Engineer: The target is ferritin, an iron-storage protein, from Alphaproteobacteria.

Its sequence: MRISENLQKALNAQIKAELDSAYLYLGMANWLQGKNFSGMAHWFRVQAKEEQEHAMKIHDYLIERGVTPVLLSVEAPKTNWNSVADVFKKAYEHECDVTKMIYDLVDMATADKDYASISMLQWFVNEQVEEEAQSCELAETSAAIGESLSGLMVFDQRLGARKED

The starting 83-residue minibinder: ESSKKISKKLFKEFQEALELIKYLAERGNPNAENYLKLFIEYFAERVPELDEEQVESILKLFKEVVEEIKRQRRRRRRRRRRR

Predicted complex (target, then binder):
């Protein structure tokens, strides 16, 4: 069974979206590093690497289905944020936007009765539940800390302990 | 009067930050230096909001933190120089 042309286009757009996420998180990491928040920068560098893995998961799935992936332009992220709390708020909002894109893919695969694509996308559905919960908690924590310098340093220590999986 | 309450809160925040940096430095945590750079940036912006006594107190603690970082660097160098 072939993937529909519409779903192929949407999956190619999702590869781009996952790579856009990687670039965004790397941009956030760079800004945090410049502010001497090396632990938070590390957290986002790890997240950026995971987003690259998400892009490759879709890419390799298309190849398995006999489709040559079409690579689209990746967007440069902005270079400035208003605060640490702003970075985490924007990261959470971004994950919510990605969730909507994943759900749109599920709707398309369902309408096509493309059961293999529905199955593959379940991994992304579960991943987005985790991504939203994690990014939401970090956004709420950074908002509560505000401009407390000691609070920001403790938060930085916590995030710097993130392990690469 | 409102300004003086904000000044007391800001002074306490800078004290707490330096105490944490000192704690990390005493344990050889490499983030102590990065946090000291962060402290300098935040403090420089807000010095006009503090009175002279508050600034003097913070600068005294700041010097203690710098000396602790220097002490830890010397300790690491001696450990590497085995015979």
């Amino acid at each position: 069974m072939r993937i529909s042309e519409n779903l192929q286009k949407a999956l190619n757009a999702q590869i781009k979206a996952e790579l856009d996420s990687a670039y965004l998180y790397l941009g956030m990491a760079n800004w945090l590093q410049g502010k001497n928040f090396s632990g938070m920068a590390h957290w986002f560098r790890v997240q950026a690497k995971e987003e690259q893995e998400h892009a490759m998961k879709i890419h390799d799935y298309l190849i398995e289905r006999g489709v040559t992936p079409v690579l689209l332009s990746v967007e440069a992220p902005k270079t400035n944020w208003n605060s640490v709390a702003d970075v985490f708020k924007k990261a959470y909002e971004h994950e919510c936007d990605v969730t909507k894109m994943i759900y749109d893919l599920v709707d398309m695969a369902t309408a096509d009765k493309d059961y293999a694509s529905i199955s593959m996308l379940q991994w992304f559905v579960n991943e987005q539940v985790e991504e939203e919960a994690q990014s939401c908690e970090l956004a709420e924590t950074s908002a509560a800390i505000g401009e407390s310098l000691s609070g920001l340093m403790v938060f930085d220590q916590r995030l710097g302990a993130r392990k690469e999986d | 009067e409102s300004s003086k309450k904000i000044s007391k809160k800001l002074f306490k925040e800078f004290q707490e930050a330096l105490e944490l940096i000192k704690y990390l430095a005493e344990r050889g945590n490499p983030n102590a230096e990065n946090y000291l750079k962060l402290f300098i940036e935040y403090f420089a912006e807000r010095v006009p909001e503090l009175d002279e006594e508050q600034v003097e107190s913070i600068l005294k603690l700041f010097k203690e933190v710098v000396e602790e970082i220097k002490r830890q660097r010397r300790r690491r160098r001696r450990r590497r120089r085995r015979r």

Where is the site?

Analyst: It spans target residues K35 to S38 and parts of E147 to Q157, in helices and loops. All structures and binding changes here are computed predictions, not observations.

Engineer: The first design makes binder swaps A17I, L38A and I58T. A17 touches target L149, L38 touches target F37 and L149, and I58 has no lasting contact. Is association disrupted?

Analyst: No, predicted association improves greatly, making this the baseline. I17 keeps target L149, while A38 only grazes the surface. Binder R46 gains a salt bridge to target E147, and other contacts shift. Redistributing bulk may seat the helices better.

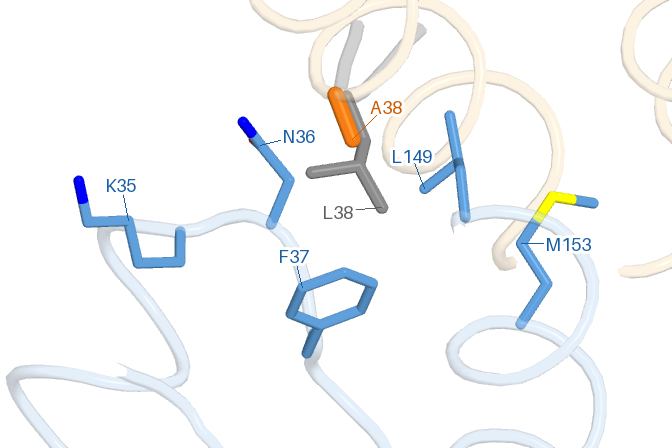
L38A near target F37 and L149, with the old side chain gray, the new orange and target residues blue. Here and below, any dashes link polar atoms that lie close in one sampled model; the discussion ignores those that don't recur across predictions.

Engineer: Sort F11H, Y23E, N31S and E53A together: stronger, weaker or unchanged? Only N31 reaches the target, brushing its S38, D156 and Q157.

Analyst: Predicted stronger, and the new baseline. S31 hydrogen-bonds to target Q157, and binder Y35 to target M153's backbone. These bonds may explain the gain, though no swap is isolated.

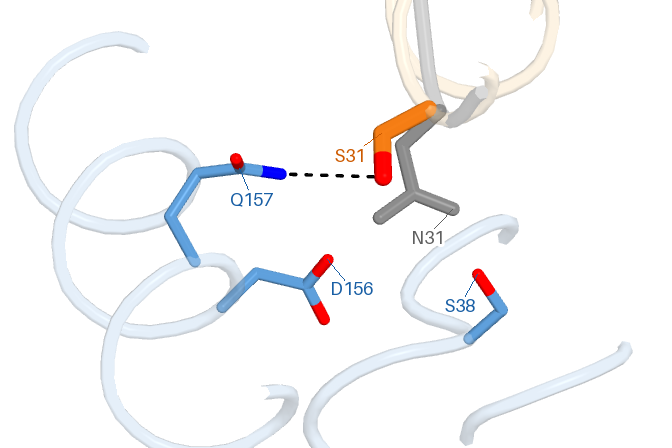
N31S near target S38, D156 and Q157.

Engineer: Is the I17M, Y35N, K37R design stronger? I17 touches target L149, and K37 target N36. Y35 lies against and hydrogen-bonds to target M153, D156 and Q157.

Analyst: No, it is predicted far weaker, with no reliable placement. Asparagine probably lacks tyrosine's reach and packing surface.

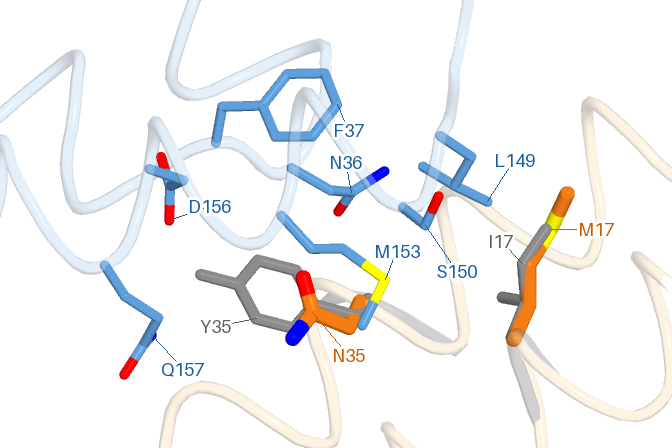
Y35N and I17M overlaid on the earlier pose, near target L149, M153 and Q157.

Engineer: Do S31F and N34S strengthen the hold? S31 bonds to target Q157, while N34 touches target N36 and bonds to target S38.

Analyst: No, predicted binding weakens. F31 rests against target S38 and G39, and S34 against target N36. Both hydrogen bonds vanish, which likely outweighs the new packing.

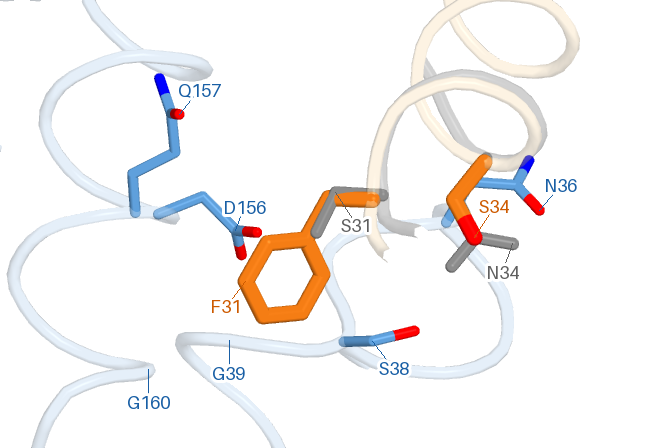
S31F and N34S near target N36, S38 and Q157.

Engineer: Do S31N, V47A, K60A and L61K weaken or strengthen the grip? Only S31 has a steady partner, target Q157.

Analyst: Neither, as predicted, so the baseline stays. Binder positions 31 and 35 lose their bonds to target Q157, but binder L24 now leans on it, perhaps compensating.

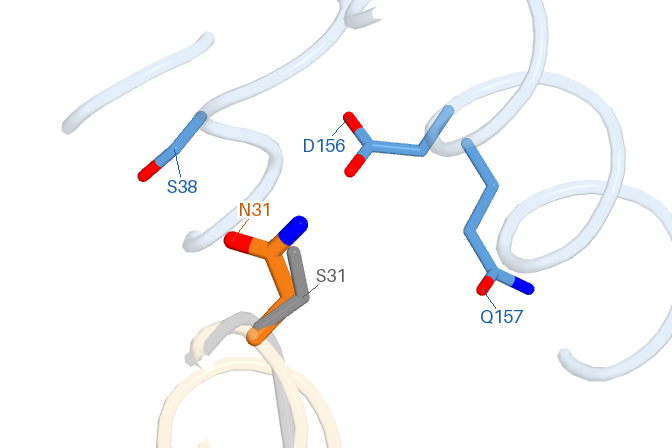
S31N near target S38, D156 and Q157.

Engineer: Do S31H, N34L, Y35N and Y42I disrupt association? The first three replace hydrogen-bond partners of target S38, M153, D156 and Q157; Y42 touches target L149.

Analyst: Yes, predicted association suffers severely, leaving no dependable pose. Dismantling that polar network is a plausible cause.

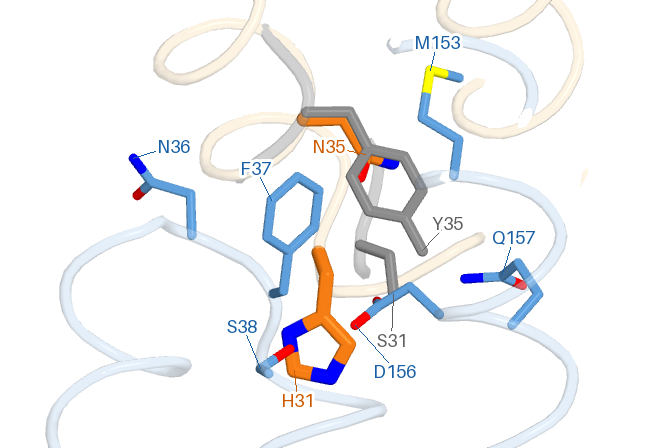
Y35N and S31H overlaid on the earlier pose, near target M153, D156 and Q157.

Engineer: Classify K37I, E41D and Y42W: stronger, weaker or unchanged? The old residues meet target N36, K35 (faintly) and L149, respectively.

Analyst: Predicted much weaker. I37 and W42 keep those partners, D41 loses touch, and binder R46 loses its salt bridge. Bulkier tryptophan may disturb that pairing.

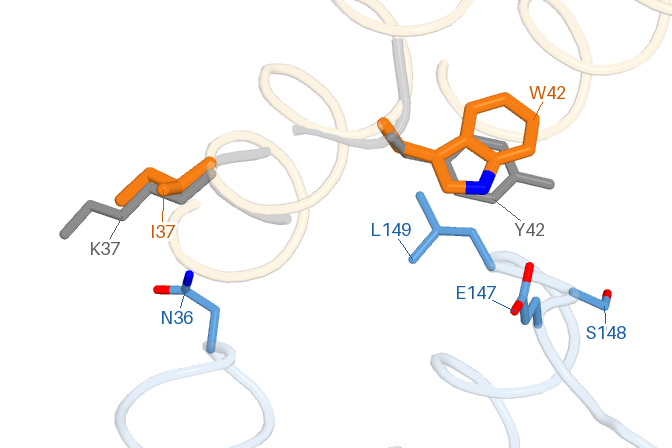
Y42W and K37I near target N36, E147 and L149.

Engineer: Is the N34Q, E41A, Y42W design stronger? N34 meets target N36 and S38, E41 skims target K35, and Y42 touches target L149.

Analyst: No, it is predicted far weaker. A41 loses touch, yet Q34 and W42 add bonds to the target backbone at S38 and E147. The contacts don't explain the drop.

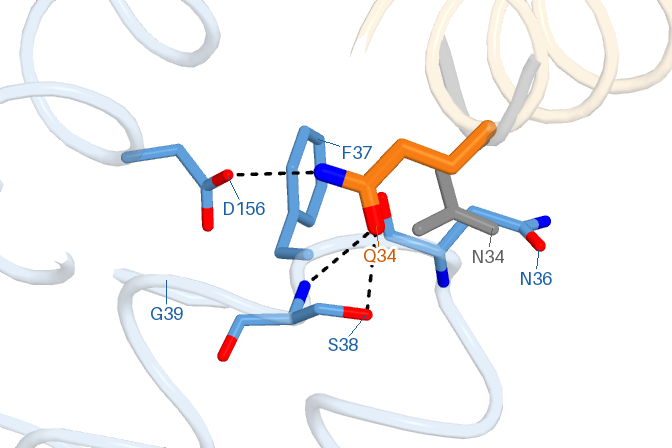
N34Q near target N36 and S38.

Engineer: Do L20A and V47A strengthen the hold? L20 grazes target S150 and M153; V47 has no lasting contact.

Analyst: Yes, predicted binding strengthens, and this becomes the baseline. A20 just brushes target M153. No new contact explains it, though a smaller side chain may ease the fit.

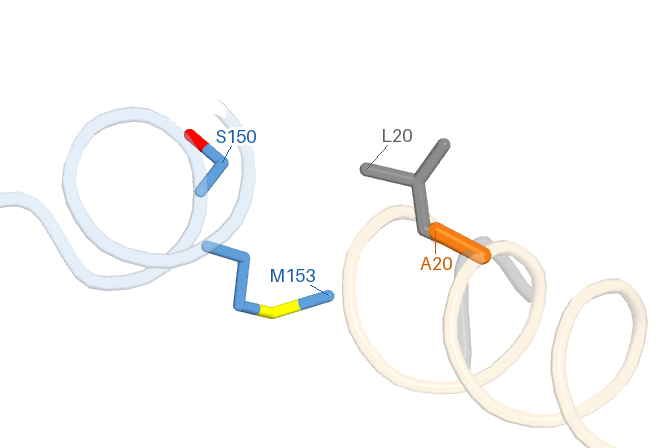
L20A near target S150 and M153.

Engineer: Do I17E, A20E, Y35Q and F39D loosen or tighten the grip? I17 and F39 touch target L149, A20 skims target M153, and Y35 holds target M153, D156 and Q157.

Analyst: The predicted grip loosens drastically, with no trustworthy placement. Burying carboxylates against nonpolar side chains is probably costly, and the tyrosine ring is gone too.

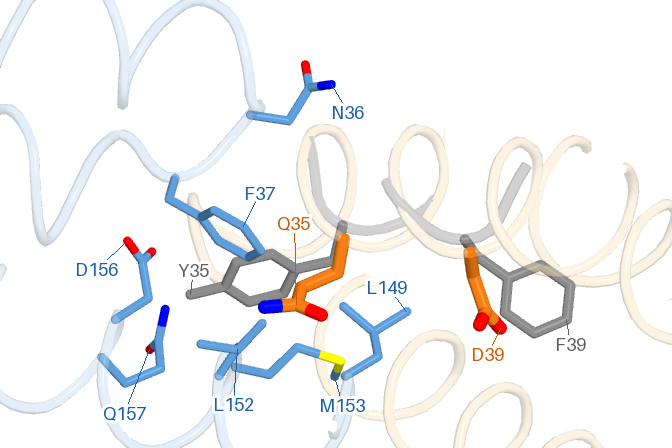
Y35Q and F39D overlaid on the earlier pose, near target L149, M153 and D156.

Engineer: Do K9A, S57A and I69V disrupt association? None of the old residues steadily contacts the target.

Analyst: No, predicted association is about the same, and the baseline stays. The replacements also lie outside the interface, which is likely why.

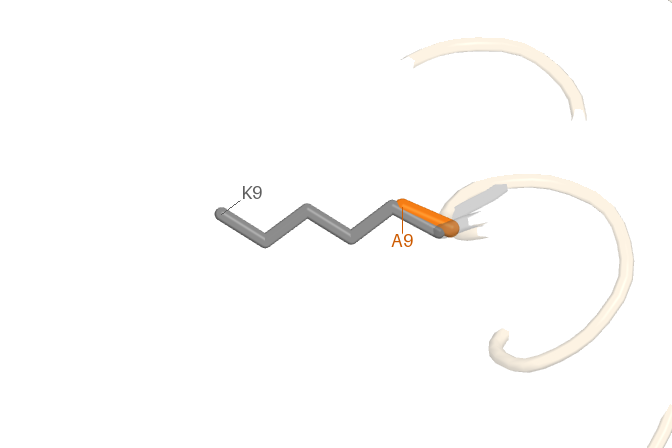
K9A, with no target residue close enough to draw.

Engineer: Sort I21F, S31Y, Y35N and E41D: stronger, weaker or unchanged? I21, S31 and Y35 together engage target M153, D156 and Q157; E41 grazes target K35.

Analyst: Predicted far weaker, in a different pose. F21 meets target I145 and V154, Y31 meets target E137, and N35 bonds to target R158. Losing one ring and adding others may spoil the original fit.

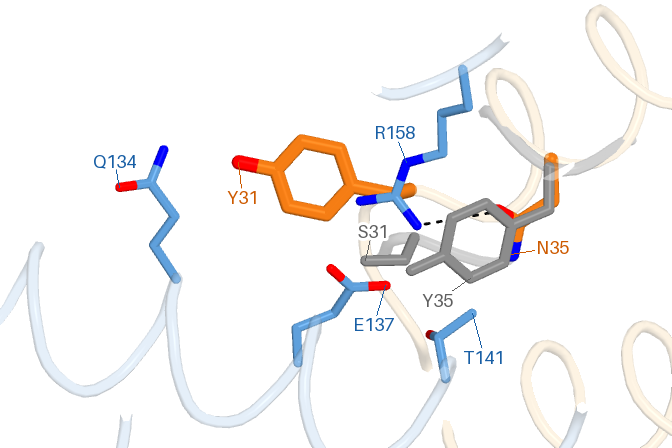
Y35N and S31Y near target E137 and R158, with the old binder overlaid on the new pose.

Engineer: Is the P48D, V66T, R82H design stronger? These positions lack steady target contacts.

Analyst: No, it is predicted to bind about as well, presumably because none gains a partner. The swaps aren't kept.

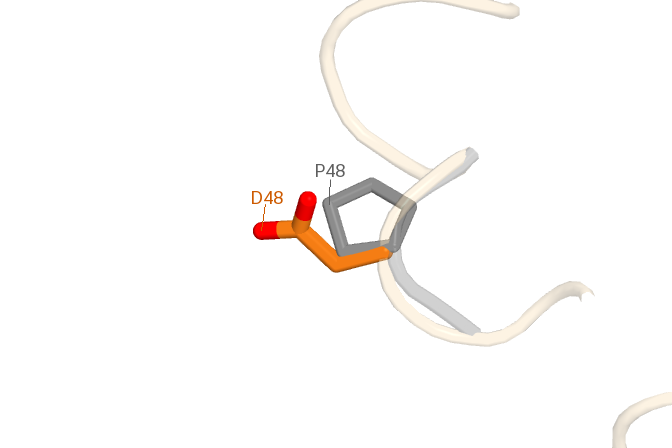
P48D, with no target residue nearby.

Engineer: Do V55I and V66T strengthen the hold? Both valines sit in the binder's third helix, off the interface.

Analyst: No, predicted binding stays roughly level, and the baseline stands. Neither replacement engages the target, which probably explains it.

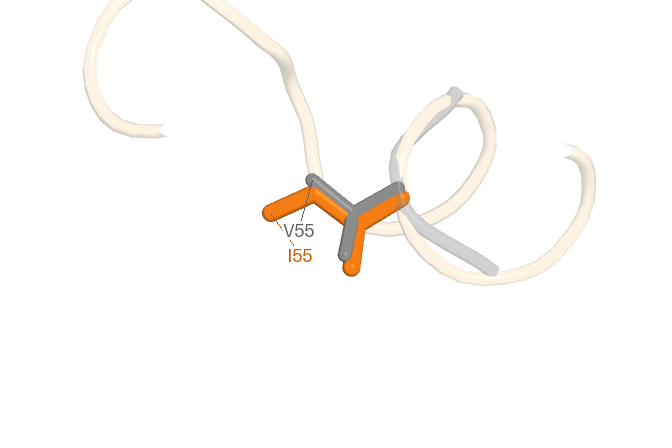
V55I, with no target residue in range.

Engineer: Do L24V, Y35H and A38G weaken or strengthen the grip? L24 brushes target M153 and Q157, Y35 holds both plus target D156, and A38 skims target K35 to F37 and L149.

Analyst: The predicted grip weakens sharply, and the pose is uncertain. Histidine may fall short of tyrosine's partners, and glycine may destabilize the helix.

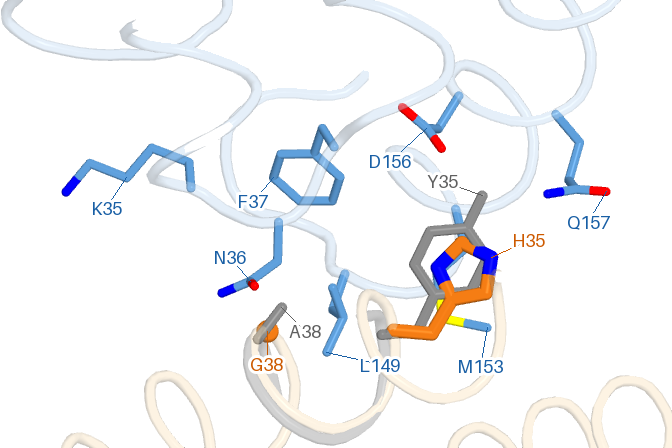
Y35H and A38G overlaid on the earlier pose, near target F37, M153 and D156.

Engineer: Do E1Q and K5E disrupt association? Both positions lie near the binder's N-terminus, without steady target contact.

Analyst: No, predicted association is essentially unaffected, and the baseline stays. No contacts form, so these charges probably sit too far away to matter.

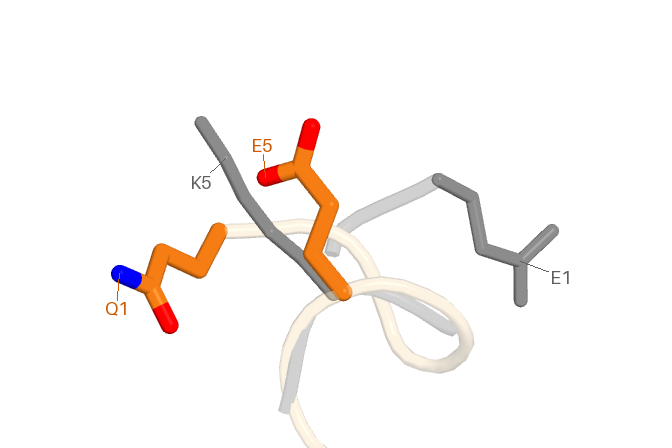
E1Q and K5E, with the old binder overlaid on the new pose and no target residue nearby.

Engineer: Classify K4A with F14L: stronger, weaker or unchanged? Neither old residue steadily touches the target in the baseline.

Analyst: No predicted change, so neither is kept. The replacements make no steady contact either. F14 touches target L149 in the starting design, but its ring now appears dispensable.

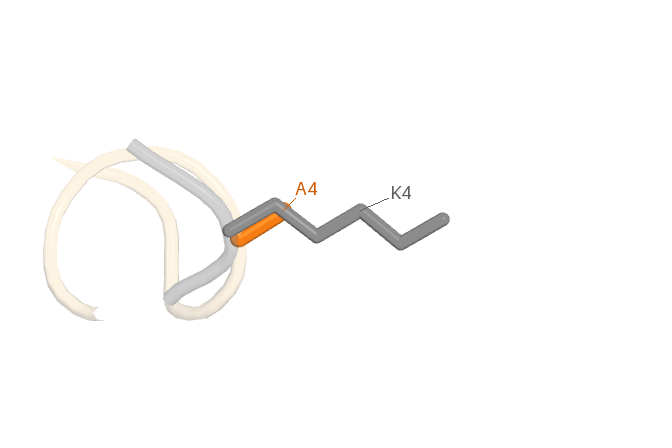
K4A, with no target residue close by.

Engineer: Is the I17M, I21V, Y35F, A38S design stronger? I17 touches target L149, I21 touches target M153, Y35 bonds to target M153, D156 and Q157, and A38 skims the patch around target F37.

Analyst: No, it is predicted far weaker, with no reliable pose. Phenylalanine keeps the ring but lacks the hydroxyl, suggesting that tyrosine's hydrogen bonds matter, though the other swaps may contribute.

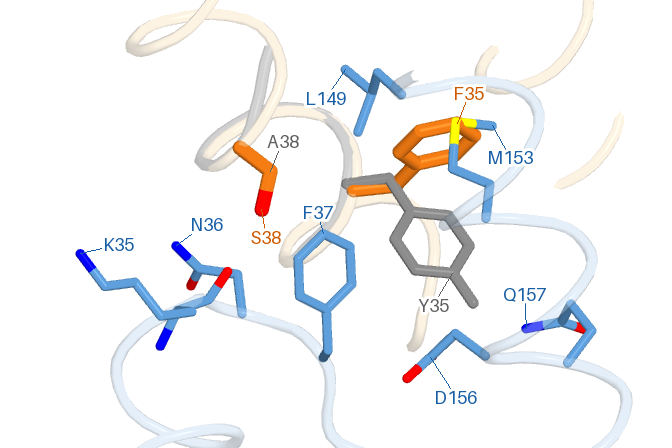
Y35F and A38S overlaid on the earlier pose, near target F37, M153 and D156.

Engineer: Which design is best overall?

Analyst: The one carrying F11H, A17I, L20A, Y23E, N31S, L38A, V47A, E53A and I58T. It is predicted to bind far better than the start, with a confidently modelled interface.

Its sequence: ESSKKISKKLHKEFQEILEAIKELAERGNPSAENYLKAFIEYFAERAPELDEAQVESTLKLFKEVVEEIKRQRRRRRRRRRRR

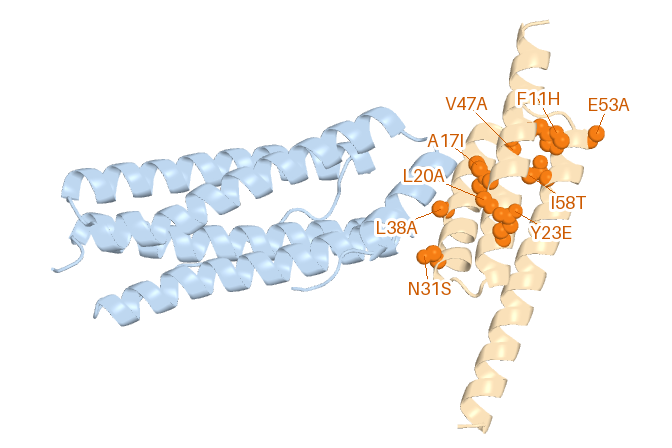
The final complex, with the target pale blue, the binder pale orange and side chains that differ from the start as orange spheres.

Engineer: What does this target want from a binder?

Analyst: The predictions favor hydrophobic cover from the first two helices: binder I17, F39 and Y42 on target L149, and binder I21 on target M153. Binder Y35 combines packing with hydrogen bonds to target D156, Q157 and the M153 backbone. Every design replacing it fares far worse, although none changes it alone.

Around that center, they favor compact polar side chains, with binder N29 and S31 bonding to target Q157 and binder N34 to target S38. Binder K37 rests on target N36, and binder R46 pairs with target E147, despite the like charge of binder E45 nearby. Alanine appears to suit binder positions 20 and 38.

Judging from combined swaps, the predictions disfavor acids facing the hydrophobic patch, rings at binder position 31, and Y42W together with loss of E41. Swaps confined to positions outside the interface make little predicted difference.